The surface this binder covered was a mixed one, where short strands, loops and helical turns brought aromatic and aliphatic side chains together with lysines and exposed backbone. It belonged to a TIGR02646 family protein from Gammaproteobacteria. The structures were all models, and every effect on binding was judged from a predicted interface, never measured.

The target sequence was: MQNGFCVYCESVAIKGNGHIEHFFHKGQKTDGSTPYKHLTFNWTNLFGCCGLSSSNTCGHYKDREGKNGPGQYNANDIIKPDIDDPKLFLNFLDTGVIEVKTGLTPHEQKRAEETLRVLNLALLNGARKTQIDIFKQELKELEELSHSLNDDTLQREIDIIKEKVCTQEYQSAVLGALF

The starting minibinder, 94 residues long, was: SDFDEERLEDLLRDIESLEEAQRYARNLIAGARALARLYPPSDPIYRALEARIAELERMIASGDPALAARVVEFLEFMMVVAMYMAPPGAPPNR

A model of the two together, with the target as the first chain:
Amino acid sequence: MQNGFCVYCESVAIKGNGHIEHFFHKGQKTDGSTPYKHLTFNWTNLFGCCGLSSSNTCGHYKDREGKNGPGQYNANDIIKPDIDDPKLFLNFLDTGVIEVKTGLTPHEQKRAEETLRVLNLALLNGARKTQIDIFKQELKELEELSHSLNDDTLQREIDIIKEKVCTQEYQSAVLGALF
Amino acid sequence: SDFDEERLEDLLRDIESLEEAQRYARNLIAGARALARLYPPSDPIYRALEARIAELERMIASGDPALAARVVEFLEFMMVVAMYMAPPGAPPNR
């Protein structure tokens, strides 16, 4: 399902450095209601997420009350990892920045913007850029050899690099920025 | 455990009645069946999931007072399986 990666940012969710994430947060709202309590053990509401309670991104940031969290948001405005394809909403730049795609409907644009804000994903721009730069160098080295390779061999070498990306952190950012 | 112990204790506290524990157990069983379908029936993970499903079904029927604790324990097991024990060729992370 998640191969040991955070569902939101794709960092490694190492044993002891992760938590069970409720997409629809089970806690009480400011009006005293608990609209999502019935989803607490619903499997489609549950994901593995990075970080301990002090983390400033992803599930812990999303659920943090007060000025150190995202403030008010509507959970239905967040891209849901098991049903939504982030590539339909987001561009992953080779700078490590994630931007909202053009051509979205107003509602899709709201969902993309709120997802980036509520999960505080900009905090990871540097971490994503570091991983992108590693694979950018591998592709540059392959390009320098490309004139001594036939097309089938070149494509096979590209696919090997793509497979390697899928075993490591921030794979969506690397694939989106470089492939 | 592989997950935050404080979080697990909060989940247990959030189960406020036997009736609520029974509803949550049924929801979890549905998820466990979906997870089990990723493994062949000969796989130890499939067998462990099916054994735990059967135990929860028995506890629901009897109204076992330990059901809430068992539900939380089973959720932790399912999350370990889903995070770290995906079968070969499983779909990539969504």
């Amino acid at each position: 399902m998640q191969n040991g990666f955070c569902v939101y940012c794709e960092s490694v969710a190492i044993k002891g450095n992760g938590h069970i994430e409720h997409f629809f947060h089970k806690g009480q709202k400011t009006d005293g209601s608990t609209p999502y309590k019935h989803l607490t053990f619903n499997w489609t509401n549950l994901f593995g997420c990075c970080g301990l309670s002090s983390s400033n991104t992803c599930g812990h940031y999303k659920d943090r009350e007060g000025k150190n969290g995202p403030g008010q948001y509507n959970a239905n405005d967040i891209i849901k990892p098991d049903i939504d394809d982030p590539k339909l909403f987001l561009n992953f730049l080779d700078t490590g920045v994630i931007e909202v795609k053009t051509g979205l409907t107003p509602h899709e644009q709201k969902r993309a913007e709120e997802t980036l804000r509520v999960l505080n994903l900009a905090l990871l721009n540097g971490a994503r850029k570091t991983q992108i730069d590693i694979f950018k160098q591998e592709l540059k080295e392959l390009e320098e050899l490309s004139h001594s390779l036939n097309d089938d061999t070149l494509q096979r070498e590209i696919d090997i690099i793509k497979e390697k990306v899928c075993t490591q952190e921030y794979q969506s950012a690397v694939l989106g920025a470089l492939f | 455990s592989d997950f935050d112990e404080e979080r697990l204790e909060d989940l247990l506290r959030d189960i406020e009645s036997l009736e609520e524990a029974q509803r949550y157990a049924r929801n979890l069983i549905a998820g466990a069946r979906a997870l089990a379908r990723l493994y062949p029936p000969s796989d130890p993970i499939y067998r462990a999931l099916e054994a735990r499903i059967a135990e929860l079904e028995r506890m629901i029927a009897s109204g076992d007072p330990a059901l809430a604790a068992r539900v939380v324990e089973f959720l932790e097991f399912m999350m370990v399986v889903a995070m770290y024990m995906a079968p070969p060729g499983a779909p990539p992370n969504r």

At the start, the binder's fourth helix lay across the target's Ile20, Phe41, Trp43, Leu46 and Phe47, while its first two helices reached the target's Lys26 and Lys37. Each design was made from the best one so far, which I'll call the parent.

We begin with Leu75Glu, which was predicted to weaken binding severely. In the parent, this leucine on the fourth helix nestled among the target's Ile20, Phe41, Trp43 and Leu46. The glutamate version could not be placed on the target with confidence. Most likely, burying a carboxylate among nonpolar side chains cost too much, since it would shed its water and find no charged partner.

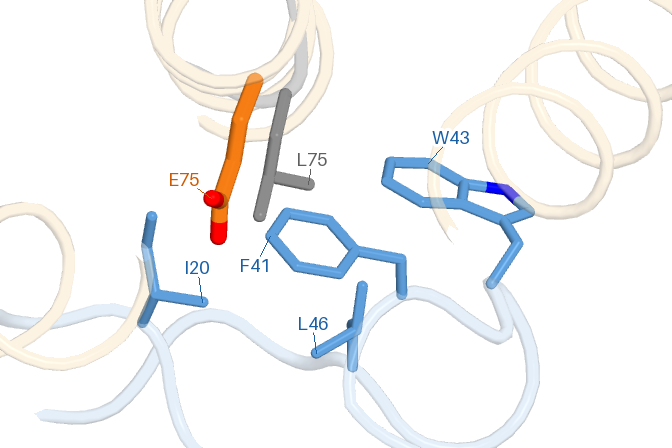
Leu75Glu, overlaid on the parent's pose near target Ile20, Phe41, Trp43 and Leu46, with the old side chain gray, the new one orange and target residues blue. These views use one predicted model apiece and draw its polar contacts as dashes; the text counts only contacts that most of the models share.

With Asn27Tyr, on the second helix, predicted binding was reduced. The asparagine only brushed the target's His38 and Phe41, and the tyrosine did the same while also grazing Asn42. The ring found no firm contact, but the contacts don't explain why the design fell behind.

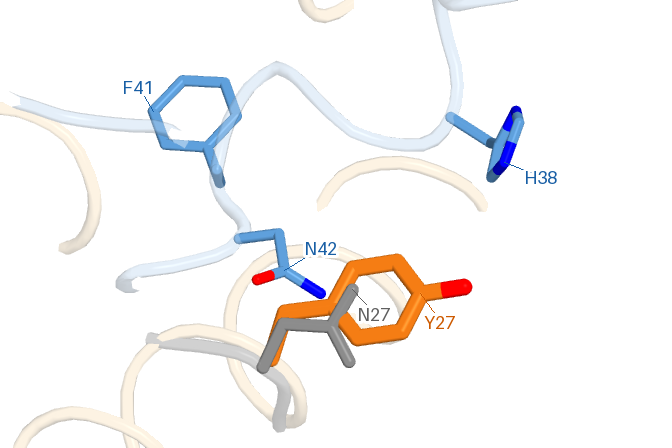
Asn27Tyr beside target His38, Phe41 and Asn42.

The next design combined Asp10Glu, Leu75Phe, Ala82Ile and Met83Val, and ranked far lower. It had no reliable bound pose. Binder Asp10 had made no lasting contact, but the other substitutions all fell on the fourth helix's binding face, where Ala82 had rested on target Trp43 and Met83 on target Gln2, Gly4 and Gly48. A larger ring might have crowded the interface, and β-branched residues suit helices poorly, though no single substitution could be blamed.

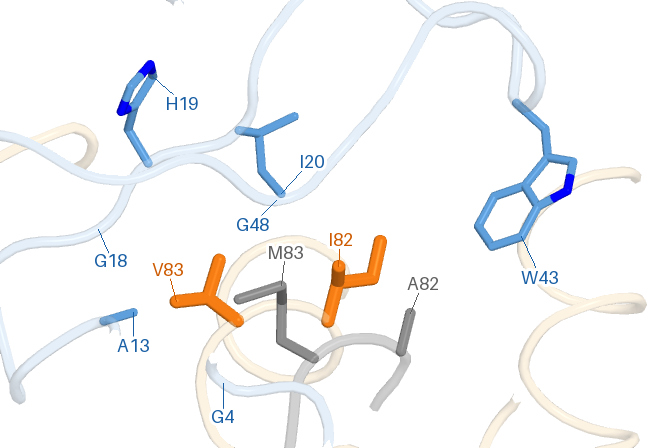
Met83Val and Ala82Ile near target Gly4, Ile20, Trp43 and Gly48.

Arg7Tyr, Met79Tyr, Tyr84Leu and Ala86Gly together left predicted binding essentially unchanged. Binder Tyr7 kept the arginine's hydrogen bond to target His22, but packed against target Ile20 instead of bonding to its backbone. Tyr79 held on to Ile20 and exchanged the target's Trp43 and Phe47 for His19. Leu84 gave up a hydrogen bond to the backbone of target Ala13 and leaned on Ile14, while Gly86 lost only glancing contacts. Gains and losses may have cancelled, and the parent stayed.

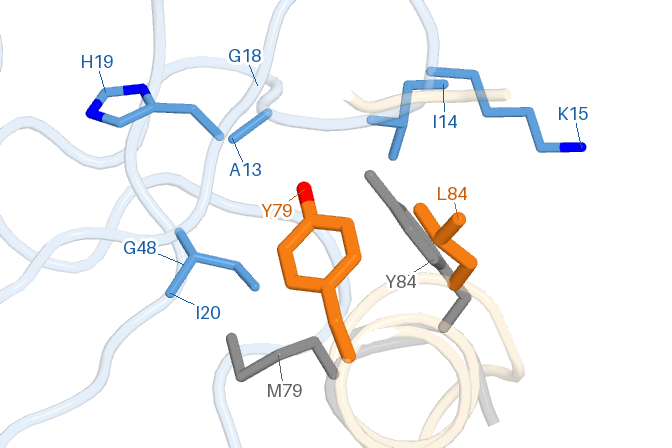
Met79Tyr and Tyr84Leu near target Ala13, Ile14, His19 and Ile20.

Pairing Tyr24Trp with Arg94Lys was predicted to impair binding. On the second helix, Tyr24 had lain against the target's His38 and Phe41 and hydrogen-bonded to the backbone of Lys37. Tryptophan kept the packing without the bond. At the binder's tail, lysine lost the arginine's hydrogen bond to the backbone of target Asp82. Either loss could have mattered.

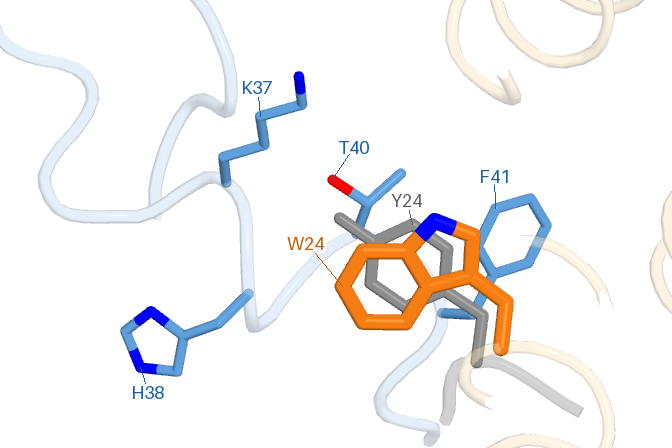
Tyr24Trp beside target Lys37, His38, Thr40 and Phe41.

The design carrying Leu28Phe and Met83His was expected to be a weaker binder. Phe28, like the leucine, made only marginal contact around target Phe41. His83 stayed against the target's Gly4 and Gly48, exchanged Gln2 for Phe5, and bonded to the backbone of Ala13, while binder Tyr84 lost its own bond there. That new hydrogen bond therefore looked like a swap, and a flexible methionine may have fitted this spot better.

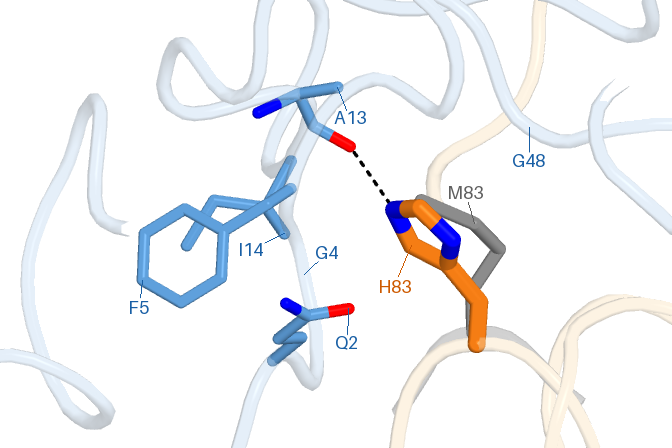
Met83His near target Gln2, Gly4, Phe5, Ala13 and Gly48.

Glu20Trp, on its own, was predicted to strengthen binding. The glutamate on the second helix had formed a salt bridge with target Lys37, whereas the tryptophan packed against Lys37 and His38. An indole can cover a lysine's hydrocarbon stem, which may have been worth more here than an exposed ion pair. Binder Tyr24 also reached target Thr40, although Leu75 slipped away from target Trp43. This design became the parent.

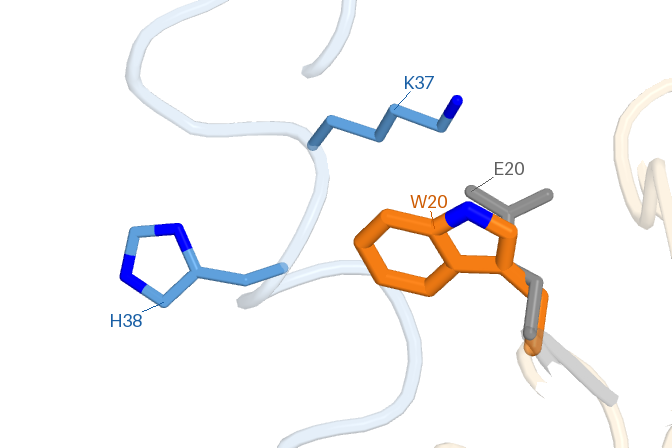
Glu20Trp beside target Lys37 and His38.

Then came Phe3Val with Tyr24Leu, and predicted binding was sharply reduced. Phe3, in the binder's opening loop, had covered the target's His19 and Ile20, and Tyr24 had packed on the target's His38, Thr40 and Phe41 while bonding to the backbone of Lys37. No trustworthy pose emerged. Smaller aliphatic side chains presumably could not replace both rings, and leucine had no hydroxyl to offer.

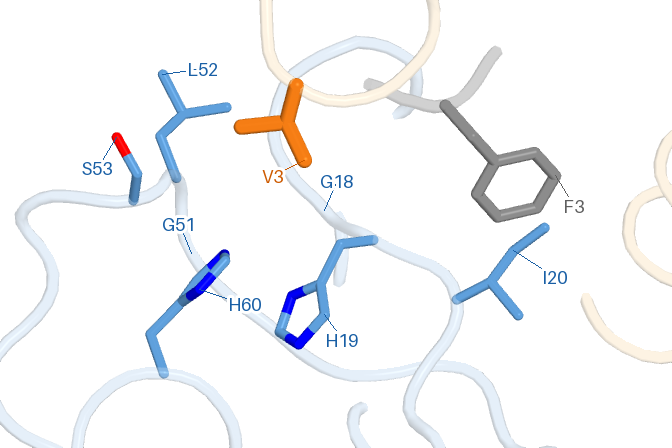
Phe3Val, overlaid on the parent's pose near target Gly18, His19 and Ile20.

A design with Phe3Gly, Tyr24Phe, Leu28Lys and Met83Tyr ranked far below the parent. Its position on the target was left uncertain. The substitutions removed the ring over target His19 and Ile20, deleted the hydroxyl near target Lys37, put a charge beside target Phe41, and brought bulk against target Gly4 and Gly48. Any of these could have been responsible.

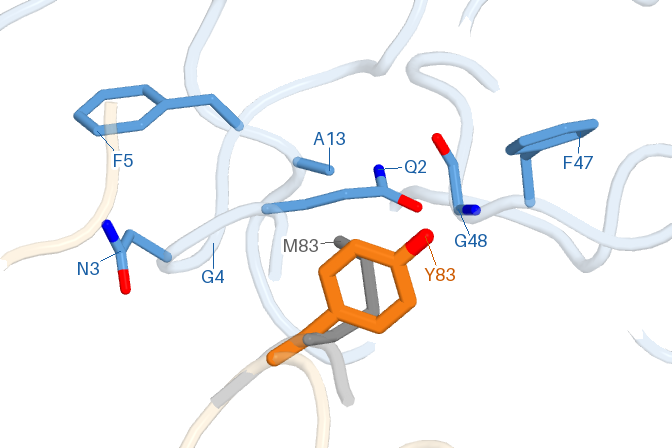
Met83Tyr, overlaid on the parent's pose near target Gln2, Asn3, Gly4 and Gly48.

Tyr24Ile plus Arg94Asp was expected to give a much weaker binder. Again, no bound arrangement could be trusted. In this parent Arg94 merely grazed target Asn3, so suspicion fell on the lost tyrosine, whose reach and hydrogen bond isoleucine could not supply. Still, the charge reversal at the tail could have contributed.

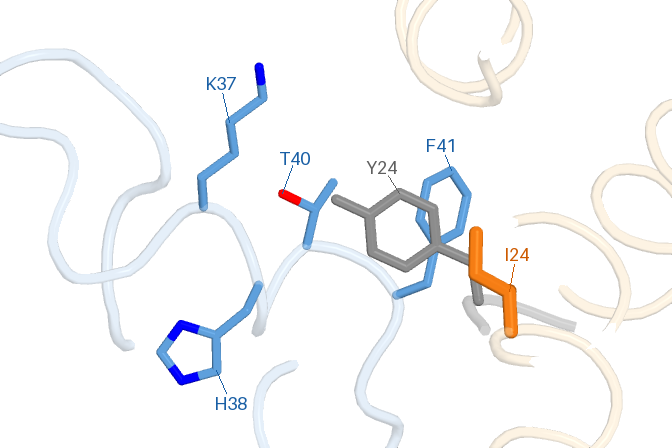
Tyr24Ile near target Lys37, His38, Thr40 and Phe41.

The single substitution Leu11Asn was predicted to impair binding greatly. This leucine on the first helix had packed against target His22, and the asparagine hydrogen-bonded to target Lys26 instead. Elsewhere, binder Leu35 lost touch with target Trp43, and binder Tyr84 with target Lys15. A polar contact was apparently a poor trade for nonpolar packing, and asparagine may also have unsettled the helix.

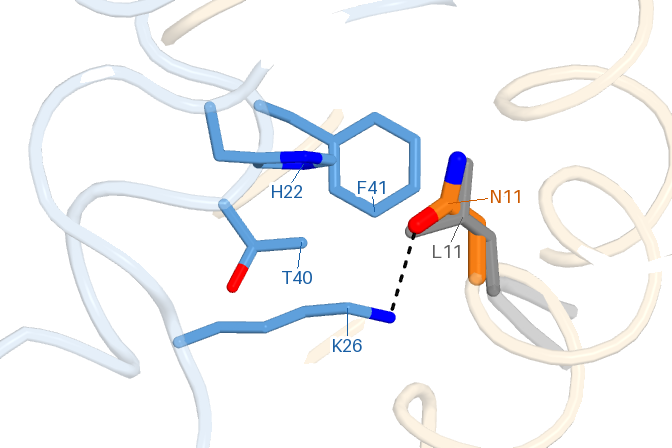
Leu11Asn near target His22, Lys26, Thr40 and Phe41.

With Val71Ile and Ala82Gln, both on the fourth helix, predicted binding was improved. Ile71 stayed on target Phe41 with a slightly larger side chain. Gln82 preserved the alanine's contact with target Trp43 and its backbone hydrogen bond to Gln2, and also reached Met1. Binder Leu11 now met target Phe41, and Leu75 returned to target Trp43. The pair may have filled the interface more snugly, though their shares could not be separated. Both were carried forward.

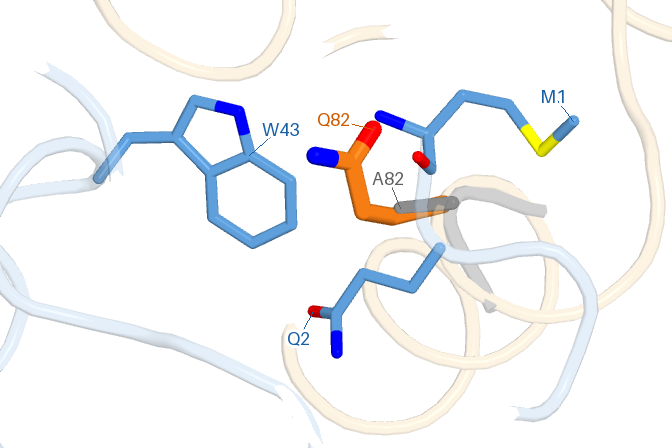
Ala82Gln beside target Met1, Gln2 and Trp43.

Tyr24Asp together with Gly89Trp was predicted to weaken binding by a wide margin. The aspartate still touched target Phe41, but lost Thr40 and the hydrogen bond to the backbone of Lys37. Position 89, in the binder's closing loop, made no consistent contact as either residue. The likelier culprit was the aspartate, short and charged where a long aromatic side chain had been.

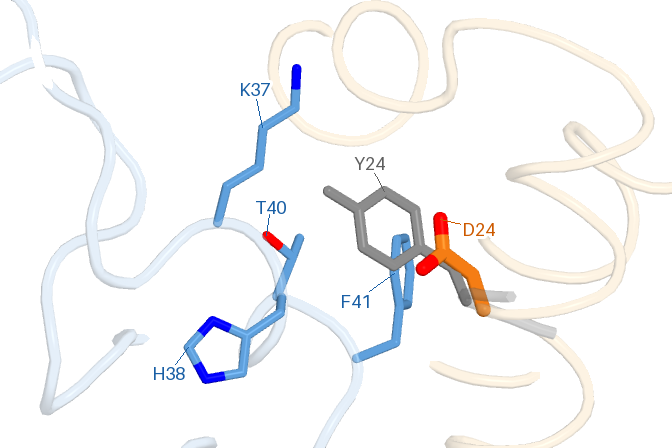
Tyr24Asp near target Lys37, His38, Thr40 and Phe41.

The combination of Asp2Tyr, Arg7Gly, Trp20Glu and Gly89Trp ranked higher than the parent. Here the binder shifted on the target. Tyr2 lay against target Lys15, where the aspartate had made a backbone hydrogen bond with Gly16. Gly7 gave up the arginine's contacts with the target's His19, His60 and Asp63, and Glu20 restored the salt bridge to target Lys37. Binder Asp10 gained a salt bridge to target Lys26, and binder Asp14 and Tyr24 gained hydrogen bonds to Lys37.

The new pose seemed to engage these lysines better, which could explain why the earlier tryptophan at position 20 was now dispensable. Trp89 still had no lasting contact, but its presence here suggested that it had not caused the previous drop by itself. The whole set passed into the new parent.

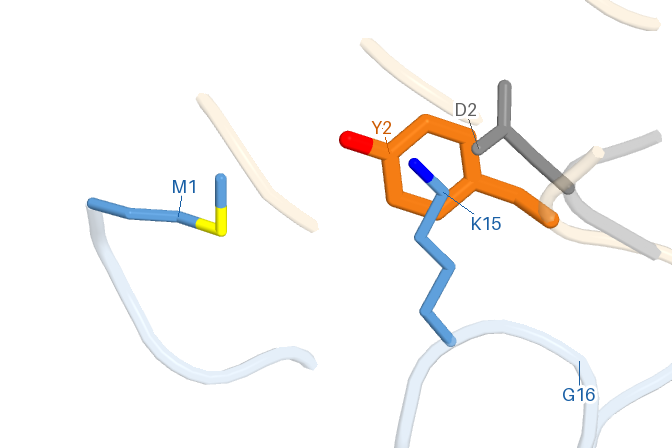
Asp2Tyr near target Met1, Lys15 and Gly16.

Tyr2His with Asn93Val was expected to make a weaker binder. The histidine only skimmed target Lys15 and Gly16. In the parent, binder Asn93 had hydrogen-bonded to the backbones of target Trp43 and Leu46 and packed against Trp43 and Phe47, whereas valine, with no side-chain amide, just brushed target Asp82. The salt bridge from binder Asp10 to target Lys26 also disappeared. Both ends of the binder appeared to loosen.

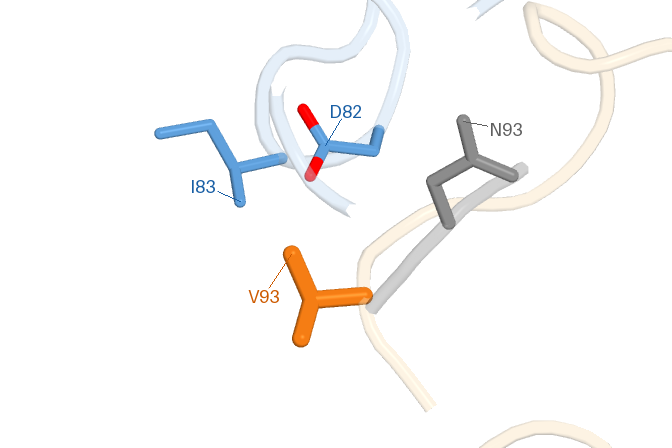
Asn93Val near target Asp82 and Ile83, with the parent overlaid on the new pose.

For Ala68Pro, predicted binding was about the same. Neither residue at this position on the fourth helix held any contact with the target. Proline often disrupts helices but seemed to be tolerated here, and the parent was kept.

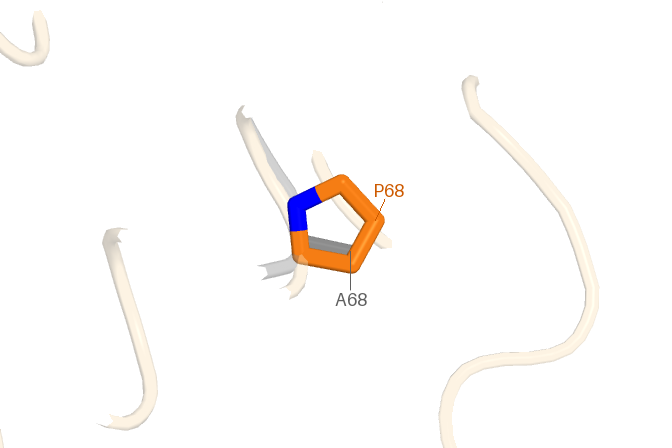
Ala68Pro, with no target residue close enough to be drawn.

That left the design that introduced Tyr2 and Gly7 as the best overall. It differed from the start by Asp2Tyr, Arg7Gly, Val71Ile, Ala82Gln and Gly89Trp, had a confidently modelled interface, and was predicted to bind far more strongly.

Its sequence was: SYFDEEGLEDLLRDIESLEEAQRYARNLIAGARALARLYPPSDPIYRALEARIAELERMIASGDPALAARIVEFLEFMMVVQMYMAPPWAPPNR

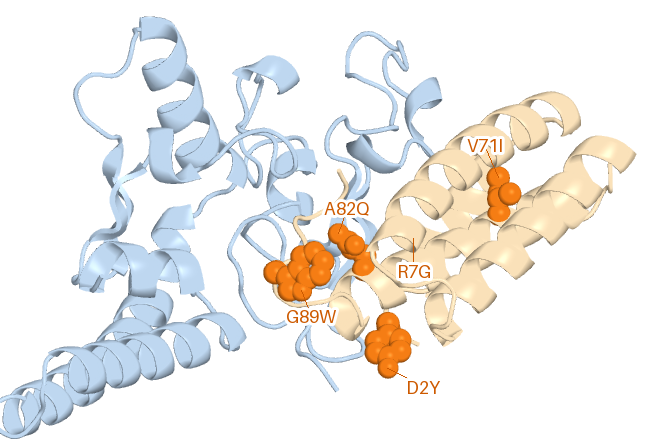
The final complex, with the target pale blue, the binder pale orange and side chains that differ from the start shown as orange spheres.

So what did this target want? The predictions favored nonpolar cover for its Ile20, Phe41, Trp43, Leu46 and Phe47, supplied by binder Leu75 with Ile71, Val72, Met78 and Met79, and by Leu11 and Leu28 around Phe41. They favored a tyrosine at binder position 24, able both to pack and to hydrogen-bond, and methionine at 83, although replacements for these always came with other substitutions.

Around that core, the best model placed binder Asp10, Asp14 and Glu20 against target Lys26 and Lys37, with tryptophan also suiting position 20 in an earlier pose. It laid the rings of binder Tyr2 and Phe3 on the target's Lys15, His19 and Ile20, and used the amide of binder Asn93 to reach exposed target backbone. The clearest things to avoid were a charge at binder position 75 and a small polar residue at 11, followed by a bulky ring at 27 and, less certainly, any replacement of Tyr24.